# Mutating a helical minibinder against an archaeal HPr protein

The target was an archaeal phosphocarrier protein of the HPr family, or possibly one domain of it.

Target sequence: MTREVRLKVVNKSGLHARPAAIFVQNAKSFSSRIVVRKNGKSADSKNILQLLSLGIDMGDEIEIVAEGPDEDKAIEHLTKLLLEVLPEQDK

Starting binder, 92 residues: NNEEEEEEENRDWLLLLELVREEMEELFKKKIKEAEKKGDTKKAKKLRKMQKFISIILDYFIDKASKPDVKLTKEEKEIFFLMFKLIIKELQ

A model of the two together, with the target as the first chain:
């Protein structure tokens, strides 16, 4: 019904500016509803304003919840983006 | 290579600014429509003035970030985030 994962943000810039924009752009490619949570606060992963308002820094733990027809692919893709792609781009 | 890093930074800011502009446009459109449905013309007028002001500022930053040999200053980035926080607070 839903798919979720807990991640620790490892890129030095967290999810601010460039990493946040890239994350949102990638999240928009999926039809599932995708929510990011931090410390009891939630943001629509496809809304740059909401995501930036969470203030996600390096070392923060976040939860990504996806619900929809491509929920598994969304979680897999966004997990790889956060743990591998963005950290490599963010020296 | 500082030149390549500066160009990538501007491209990153352009992406961010374009996403923010898109979401701000939709947010203001929604808030104005809600105020008009309630007959709160005073709020709707205030929101339209805010939308116009924010649009001018975003156009300035987007235009500047779109130029390959122009870099957003530290002060401009700080002003952007300060304005972002104030706008979100007002719209909540």
């Amino acid at each position: 019904m839903t798919r979720e994962v807990r991640l620790k943000v490892v890129n030095k810039s967290g999810l601010h500016a460039r990493p946040a924009a890239i994350f949102v752009q990638n999240a928009k490619s999926f039809s599932s509803r995708i929510v990011v949570r931090k410390n009891g606060k939630s943001a629509d992963s496809k809304n740059i304003l909401q995501l930036l308002s969470l203030g996600i820094d390096m070392g923060d733990e976040i939860e990504i919840v996806a619900e929809g027809p491509d929920e598994d692919k969304a979680i897999e893709h966004l997990t790889k983006l956060l743990l591998e792609v963005l950290p490599e781009q963010d020296k | 290579n500082n030149e390549e890093e500066e160009e990538e930074e501007n491209r990153d800011w352009l992406l961010l600014l374009e996403l923010v502009r898109e979401e701000m446009e939709e947010l203001f459109k929604k808030k104005i429509k809600e105020a008009e449905k309630k007959g709160d013309t005073k709020k709707a007028k205030k929101l339209r003035k805010m939308q116009k002001f924010i649009s001018i500022i975003l156009d300035y930053f987007i235009d500047k970030a779109s130029k390959p040999d122009v870099k957003l200053t530290k002060e401009e980035k700080e002003i952007f985030f300060l304005m972002f926080k104030l706008i979100i607070k007002e719209l909540q």

The site comprised the target's helical residues Ala17, Arg18, Ala21, Ile22, Val24, Gln25, Lys28, Ile48, Leu49 and Leu52, with Lys46 and Asn47 in a loop. The starting binder faced it with helices 1 and 3. All structures and binding changes here were computed, not observed in experiments.

Each step applied a pair of binder mutations to the running best, initially the starting design.

## Step 1: E23Y and M24F

In binder helix 1, Glu23 hydrogen-bonded to the target's Asn47 and lay against Asn47, Ile48 and Leu49, while Met24 touched Leu49. In silico, E23Y with M24F sharply lowered affinity, and the pair was dropped. No reliable pose emerged, but two adjacent rings may have crowded this spot.

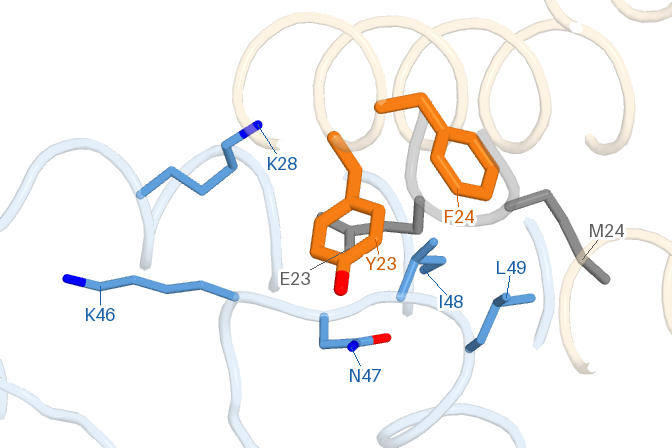
E23Y and M24F near target Asn47, Ile48 and Leu49, with old side chains gray, new ones orange and target residues blue. The close-ups each come from a single predicted structure, whose polar contacts are dashed; only those that persist from model to model count as bonds in the text.

## Step 2: E22Y and E23S

Binder Glu22 only grazed the target's Lys28, and Glu23 held the hydrogen bond to Asn47. The binder bearing E22Y and E23S was predicted to engage the target far less tightly than the running best. Its placement was uncertain. Serine may have been too short to replace the carboxylate, although Tyr22 could also have been responsible.

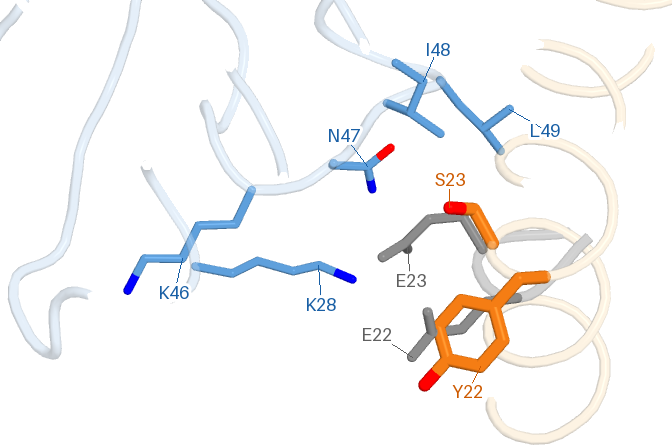
E22Y and E23S with target Lys28, Asn47, Ile48 and Leu49.

## Step 3: E5R and L16V

Binder Glu5 had no lasting target contact, whereas Leu16 rested on the target's Ala17, Ala21 and Ile48. Our calculations indicated that E5R with L16V strongly disfavored complex formation. Without a trustworthy pose, we could only infer that valine, shorter and less suited to helices, left this nonpolar patch underfilled.

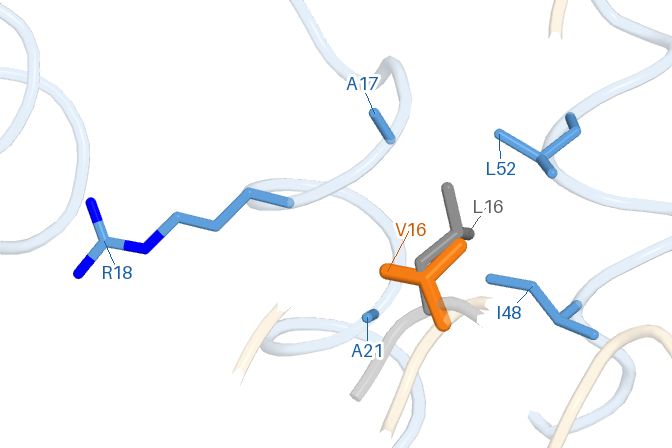
L16V beside target Ala17, Ala21 and Ile48.

## Step 4: E22K and L27E

Binder Glu22 and Leu27 sat at the margin, brushing the target's Lys28 and Leu49, respectively. The computed call on E22K with L27E was weaker binding, with no dependable pose. Either mutation could have cost something, one by putting a positive charge near lysine, the other by putting a carboxylate near leucine.

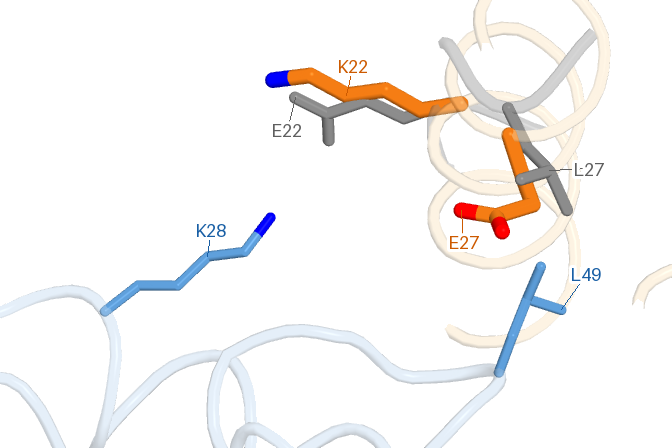
E22K and L27E with target Lys28 and Leu49.

## Step 5: L16M and E23L

Binder Leu16 covered the target's Ala17, Ala21 and Ile48, and Glu23 bonded to Asn47. In the L16M/E23L variant, the modelled interaction was greatly weakened and the docking unresolved. Leucine cannot form that side-chain hydrogen bond, and flexible methionine may have packed less firmly. The starting design remained the running best.

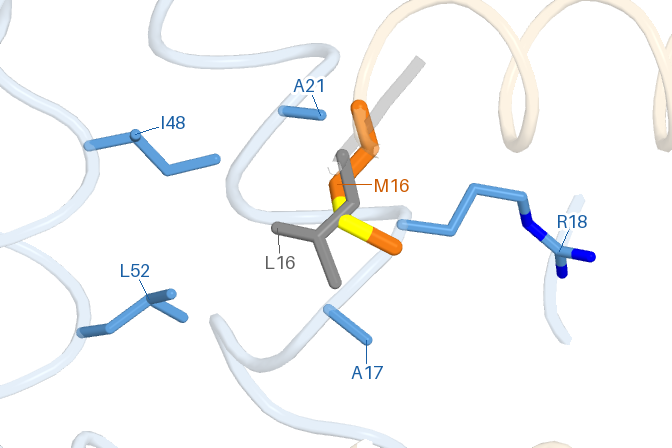
L16M near target Ala17, Ala21, Ile48 and Leu52.

## Step 6: D12W and E23D

Binder Asp12 formed a salt bridge with the target's Arg18, and Glu23 reached Asn47. In silico, D12W with E23D raised affinity, and this variant became the running best.

Trp12 gave up the salt bridge but lay against both Arg18 and Ile22. Asp23 stayed against Asn47, Ile48 and Leu49, now hydrogen-bonding to the Ile48 backbone instead of Asn47. A short carboxylate suits an exposed backbone amide near the start of a helix. That bond, the added nonpolar coverage, or both could explain the gain.

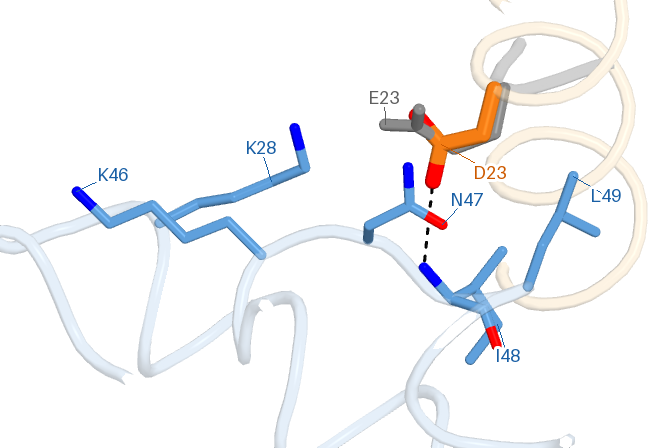
E23D beside target Asn47, Ile48 and Leu49.

## Step 7: E8V and L19I

Binder Glu8 now paired with the target's Arg18, and Leu19 nestled among Ala21, Val24, Lys28 and Ile48. The binder bearing E8V and L19I was expected to bind far less tightly than the running best and could not be placed reliably. Valine removed the salt-bridging charge, and isoleucine's branch near the backbone may have fitted poorly.

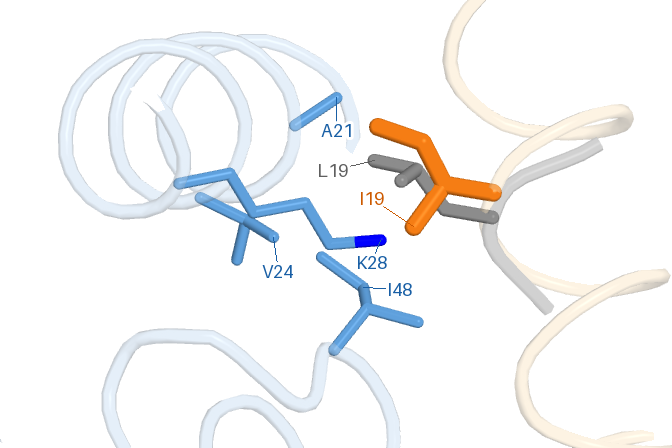
L19I among target Ala21, Val24, Lys28 and Ile48.

## Step 8: M24L and I88L

Binder Met24 in helix 1 and Ile88 in helix 3 both touched the target's Leu49. Our calculations indicated that M24L with I88L was roughly neutral toward complex formation, so the pair was not kept. Both leucines retained the contact, suggesting that Leu49 accepted different nonpolar partners of similar size.

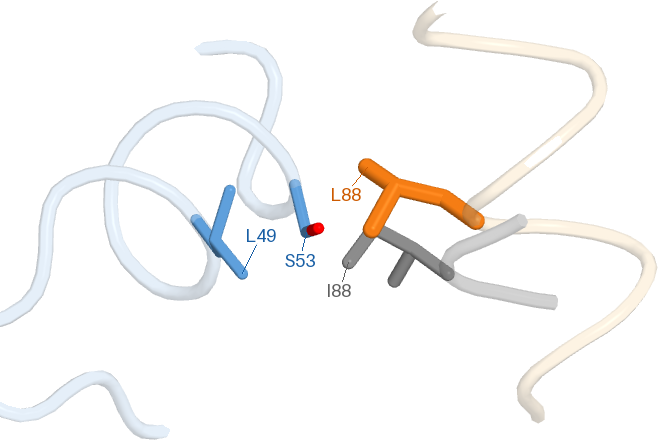
I88L near target Leu49 and Ser53.

## Step 9: W12Y and L16W

Binder Trp12 covered the target's Arg18 and Ile22, and Leu16 covered Ala17, Ala21 and Ile48. For W12Y with L16W, the computed call was weaker binding.

Tyr12 kept the same partners and Trp16 additionally reached Leu52, while binder Val20 lost touch with Ile48. The indole may have been too bulky here, but the contacts alone did not settle the cause.

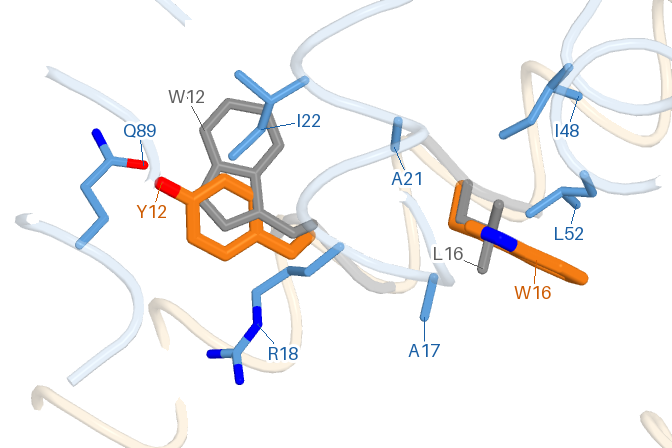
W12Y and L16W with target Ala17, Arg18, Ala21, Ile22, Ile48 and Leu52.

## Step 10: E9Q and L19K

Binder Glu9 skimmed the target's Arg18, while Leu19 sat against Ala21, Val24, Lys28 and Ile48. In the E9Q/L19K variant, the predicted interaction was severely weakened, leaving no credible pose. Lys19 was the likelier cause, since it brought a charge into a largely nonpolar site next to Lys28.

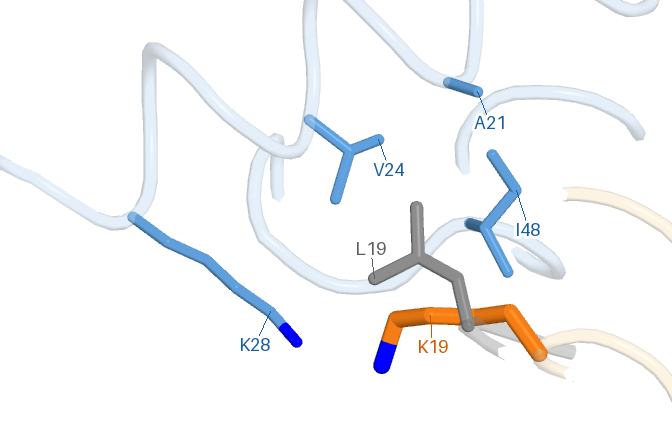
L19K among target Ala21, Val24, Lys28 and Ile48.

## Step 11: L15K and M24R

Binder Leu15 leaned on the target's Ala21 and Gln25, and Met24 on Leu49. In silico, L15K with M24R lowered affinity steeply. No clear binding arrangement was found. Both mutations replaced nonpolar contacts with charges that would probably be costly to bury.

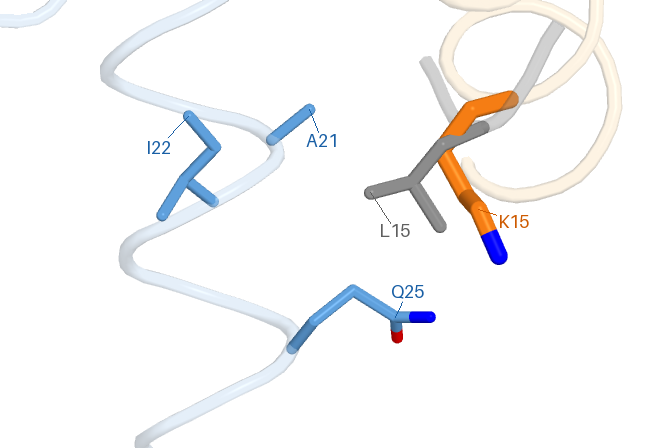
L15K near target Ala21, Ile22 and Gln25.

## Step 12: L19I and E22Y

Binder Leu19 occupied the patch around the target's Val24 and Ile48, with Glu22 just reaching Lys28. The binder bearing L19I and E22Y was predicted to engage the target much less tightly than the running best, again without a settled pose. L19I had now fared badly with different partners, hinting that leucine's shape mattered, though E22Y had also appeared in an earlier loss.

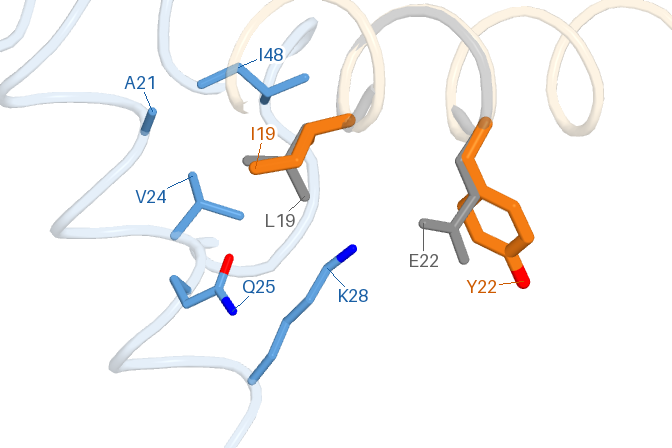
L19I and E22Y with target Ala21, Val24, Lys28 and Ile48.

## Step 13: E9F and D23E

Binder Glu9 lay at the edge of the target's Arg18, and Asp23 bonded to the Ile48 backbone. Our calculations indicated that E9F with D23E disfavored complex formation.

Phe9 found no steady partner. Glu23 returned to bonding with Asn47, and binder Glu22 gained a salt bridge to Lys28. The decline despite that bridge was consistent with a preference for aspartate's backbone bond, although E9F was not tested separately.

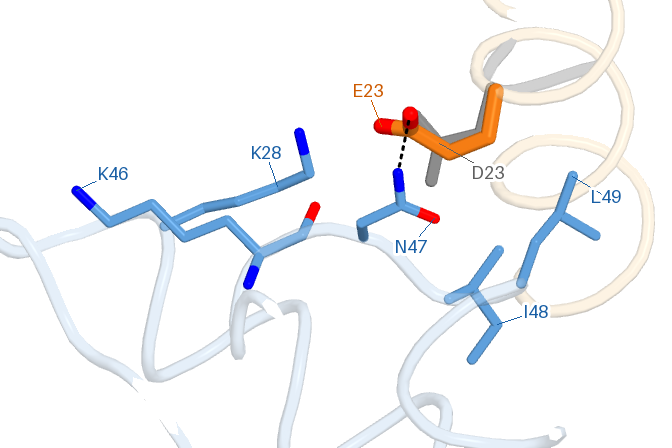
D23E beside target Asn47, Ile48 and Leu49.

## Step 14: L16F and I88M

Binder Leu16 contacted the target's Ala17, Ala21 and Ile48, and Ile88 contacted Leu49. The computed call on L16F with I88M was tighter binding, making this the running best.

Phe16 kept leucine's partners and extended to Leu52, while Met88 stayed on Leu49. Binder Glu9 gained a salt bridge with Arg18, and Val20 lost contact with Ile48 and Leu49. Tryptophan had also reached Leu52, so reach alone was no explanation. The smaller ring may have fitted better, or Met88 may have contributed.

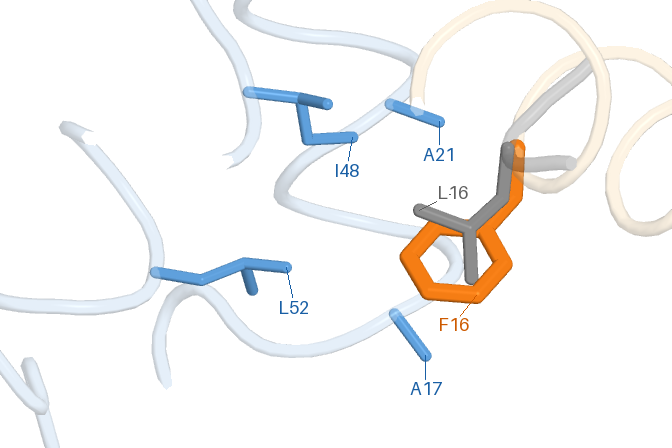
L16F among target Ala17, Ala21, Ile48 and Leu52.

## Step 15: W12I and M83I

Binder Trp12 lay on the target's Arg18 and Ile22, while Met83 in helix 3 had no persistent target contact. In the W12I/M83I variant, the modelled interaction was strengthened, and both mutations were carried forward.

Ile12 kept both partners, and Ile83 remained off the interface. Binder Trp13 now met Arg18, while Glu8 lost its salt bridge to it. A compact residue at 12 may have let Arg18 settle against Trp13, though Ile83 could have acted indirectly.

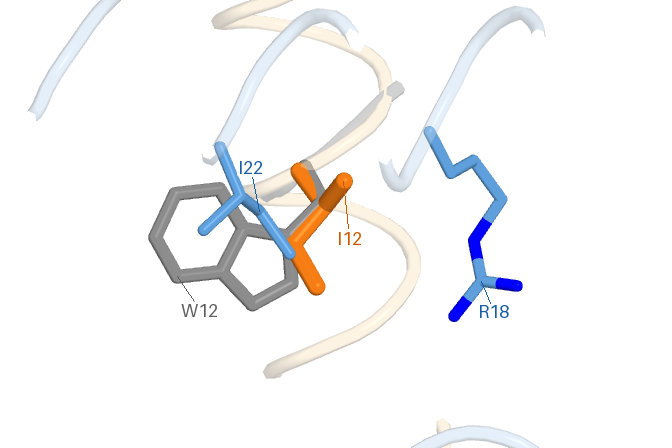
W12I beside target Arg18 and Ile22.

## Step 16: I12M and L15F

Binder Ile12 touched the target's Arg18 and Ile22, and Leu15 touched Ala21 and Gln25. In silico, I12M with L15F greatly lowered affinity.

Both new residues kept those partners. However, binder Trp13 left Arg18 and Leu19 left Lys28, while Val20 and Asp23 gained packing against Ile48. The larger ring may have shifted helix 1, but these modest changes did not clearly explain so large a loss.

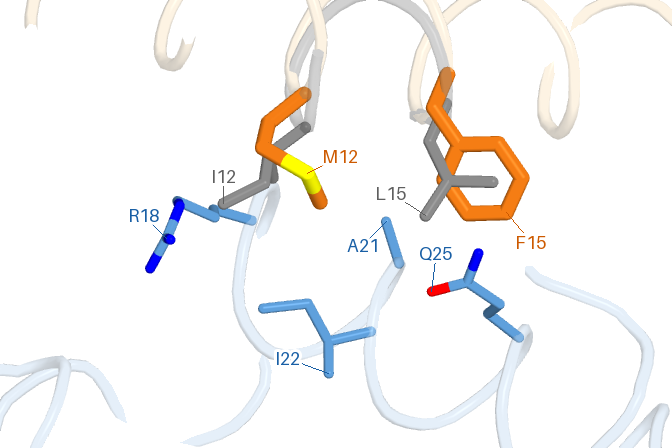
I12M and L15F with target Arg18, Ala21, Ile22 and Gln25.

## Step 17: E8R and E9I

Binder Glu8 no longer had a steady partner, and Glu9 made only glancing contact with the target's Arg18. The binder bearing E8R and E9I was predicted to bind about as tightly as the running best and was not adopted.

Arg8 grazed the target's Gln89, Ile9 rested on Arg18, and binder Trp13 reached Ala17. These peripheral contacts apparently added little net benefit.

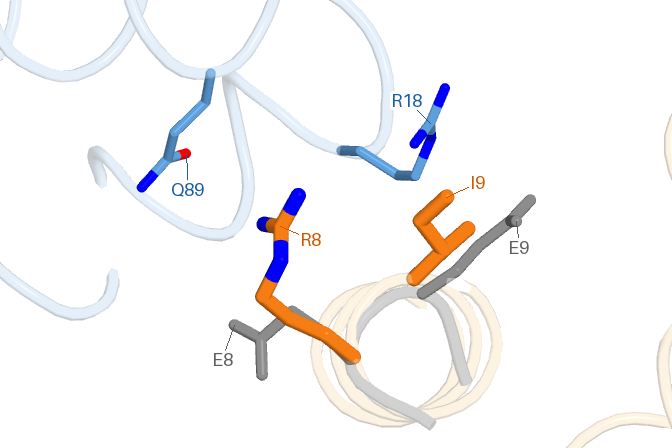
E8R and E9I with target Arg18 and Gln89.

## The final design and the target's preferences

The best design came from step 15 and differed from the start by D12I, L16F, E23D, M83I and I88M. Its predicted binding was far stronger than the starting design's, with a confidently modelled interface.

Final binder: NNEEEEEEENRIWLLFLELVREDMEELFKKKIKEAEKKGDTKKAKKLRKMQKFISIILDYFIDKASKPDVKLTKEEKEIFFLIFKLIMKELQ

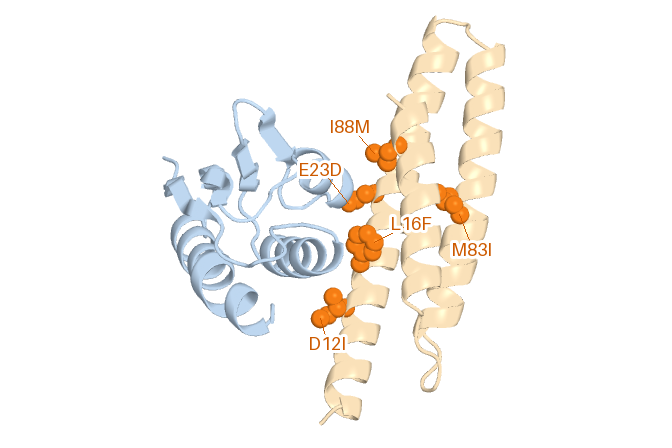
The whole final complex, with the target pale blue, the binder pale orange and side chains that differ from the start as orange spheres.

Because mutations came in pairs, single-position preferences remain inferences. The predictions favored a nonpolar face on binder helix 1: compact Ile12 on the target's Arg18 and Ile22, Trp13 also on Arg18, and Leu15 on Ala21 and Gln25. At the center, they favored Phe16 across the target's Ala17, Ala21, Ile48 and Leu52, and Leu19 against Ala21, Val24, Lys28 and Ile48. The preferred polar anchor was the short carboxylate of binder Asp23, bonded to the target's Ile48 backbone.

The target's Leu49 was covered by binder Met24, Leu27, Phe84 and Met88, with some latitude among medium nonpolar side chains at 24 and 88. From helix 3, Phe84 also met the target's Leu52, and Phe81 met Ala17.

The predictions disfavored variants with charges at binder positions 15, 19, 24 or 27, phenylalanine at 15 or 24, isoleucine at 19, valine, methionine or tryptophan at 16, or an uncharged residue at 23. Overall, they favored closely fitted nonpolar packing and a backbone hydrogen bond over peripheral salt bridges.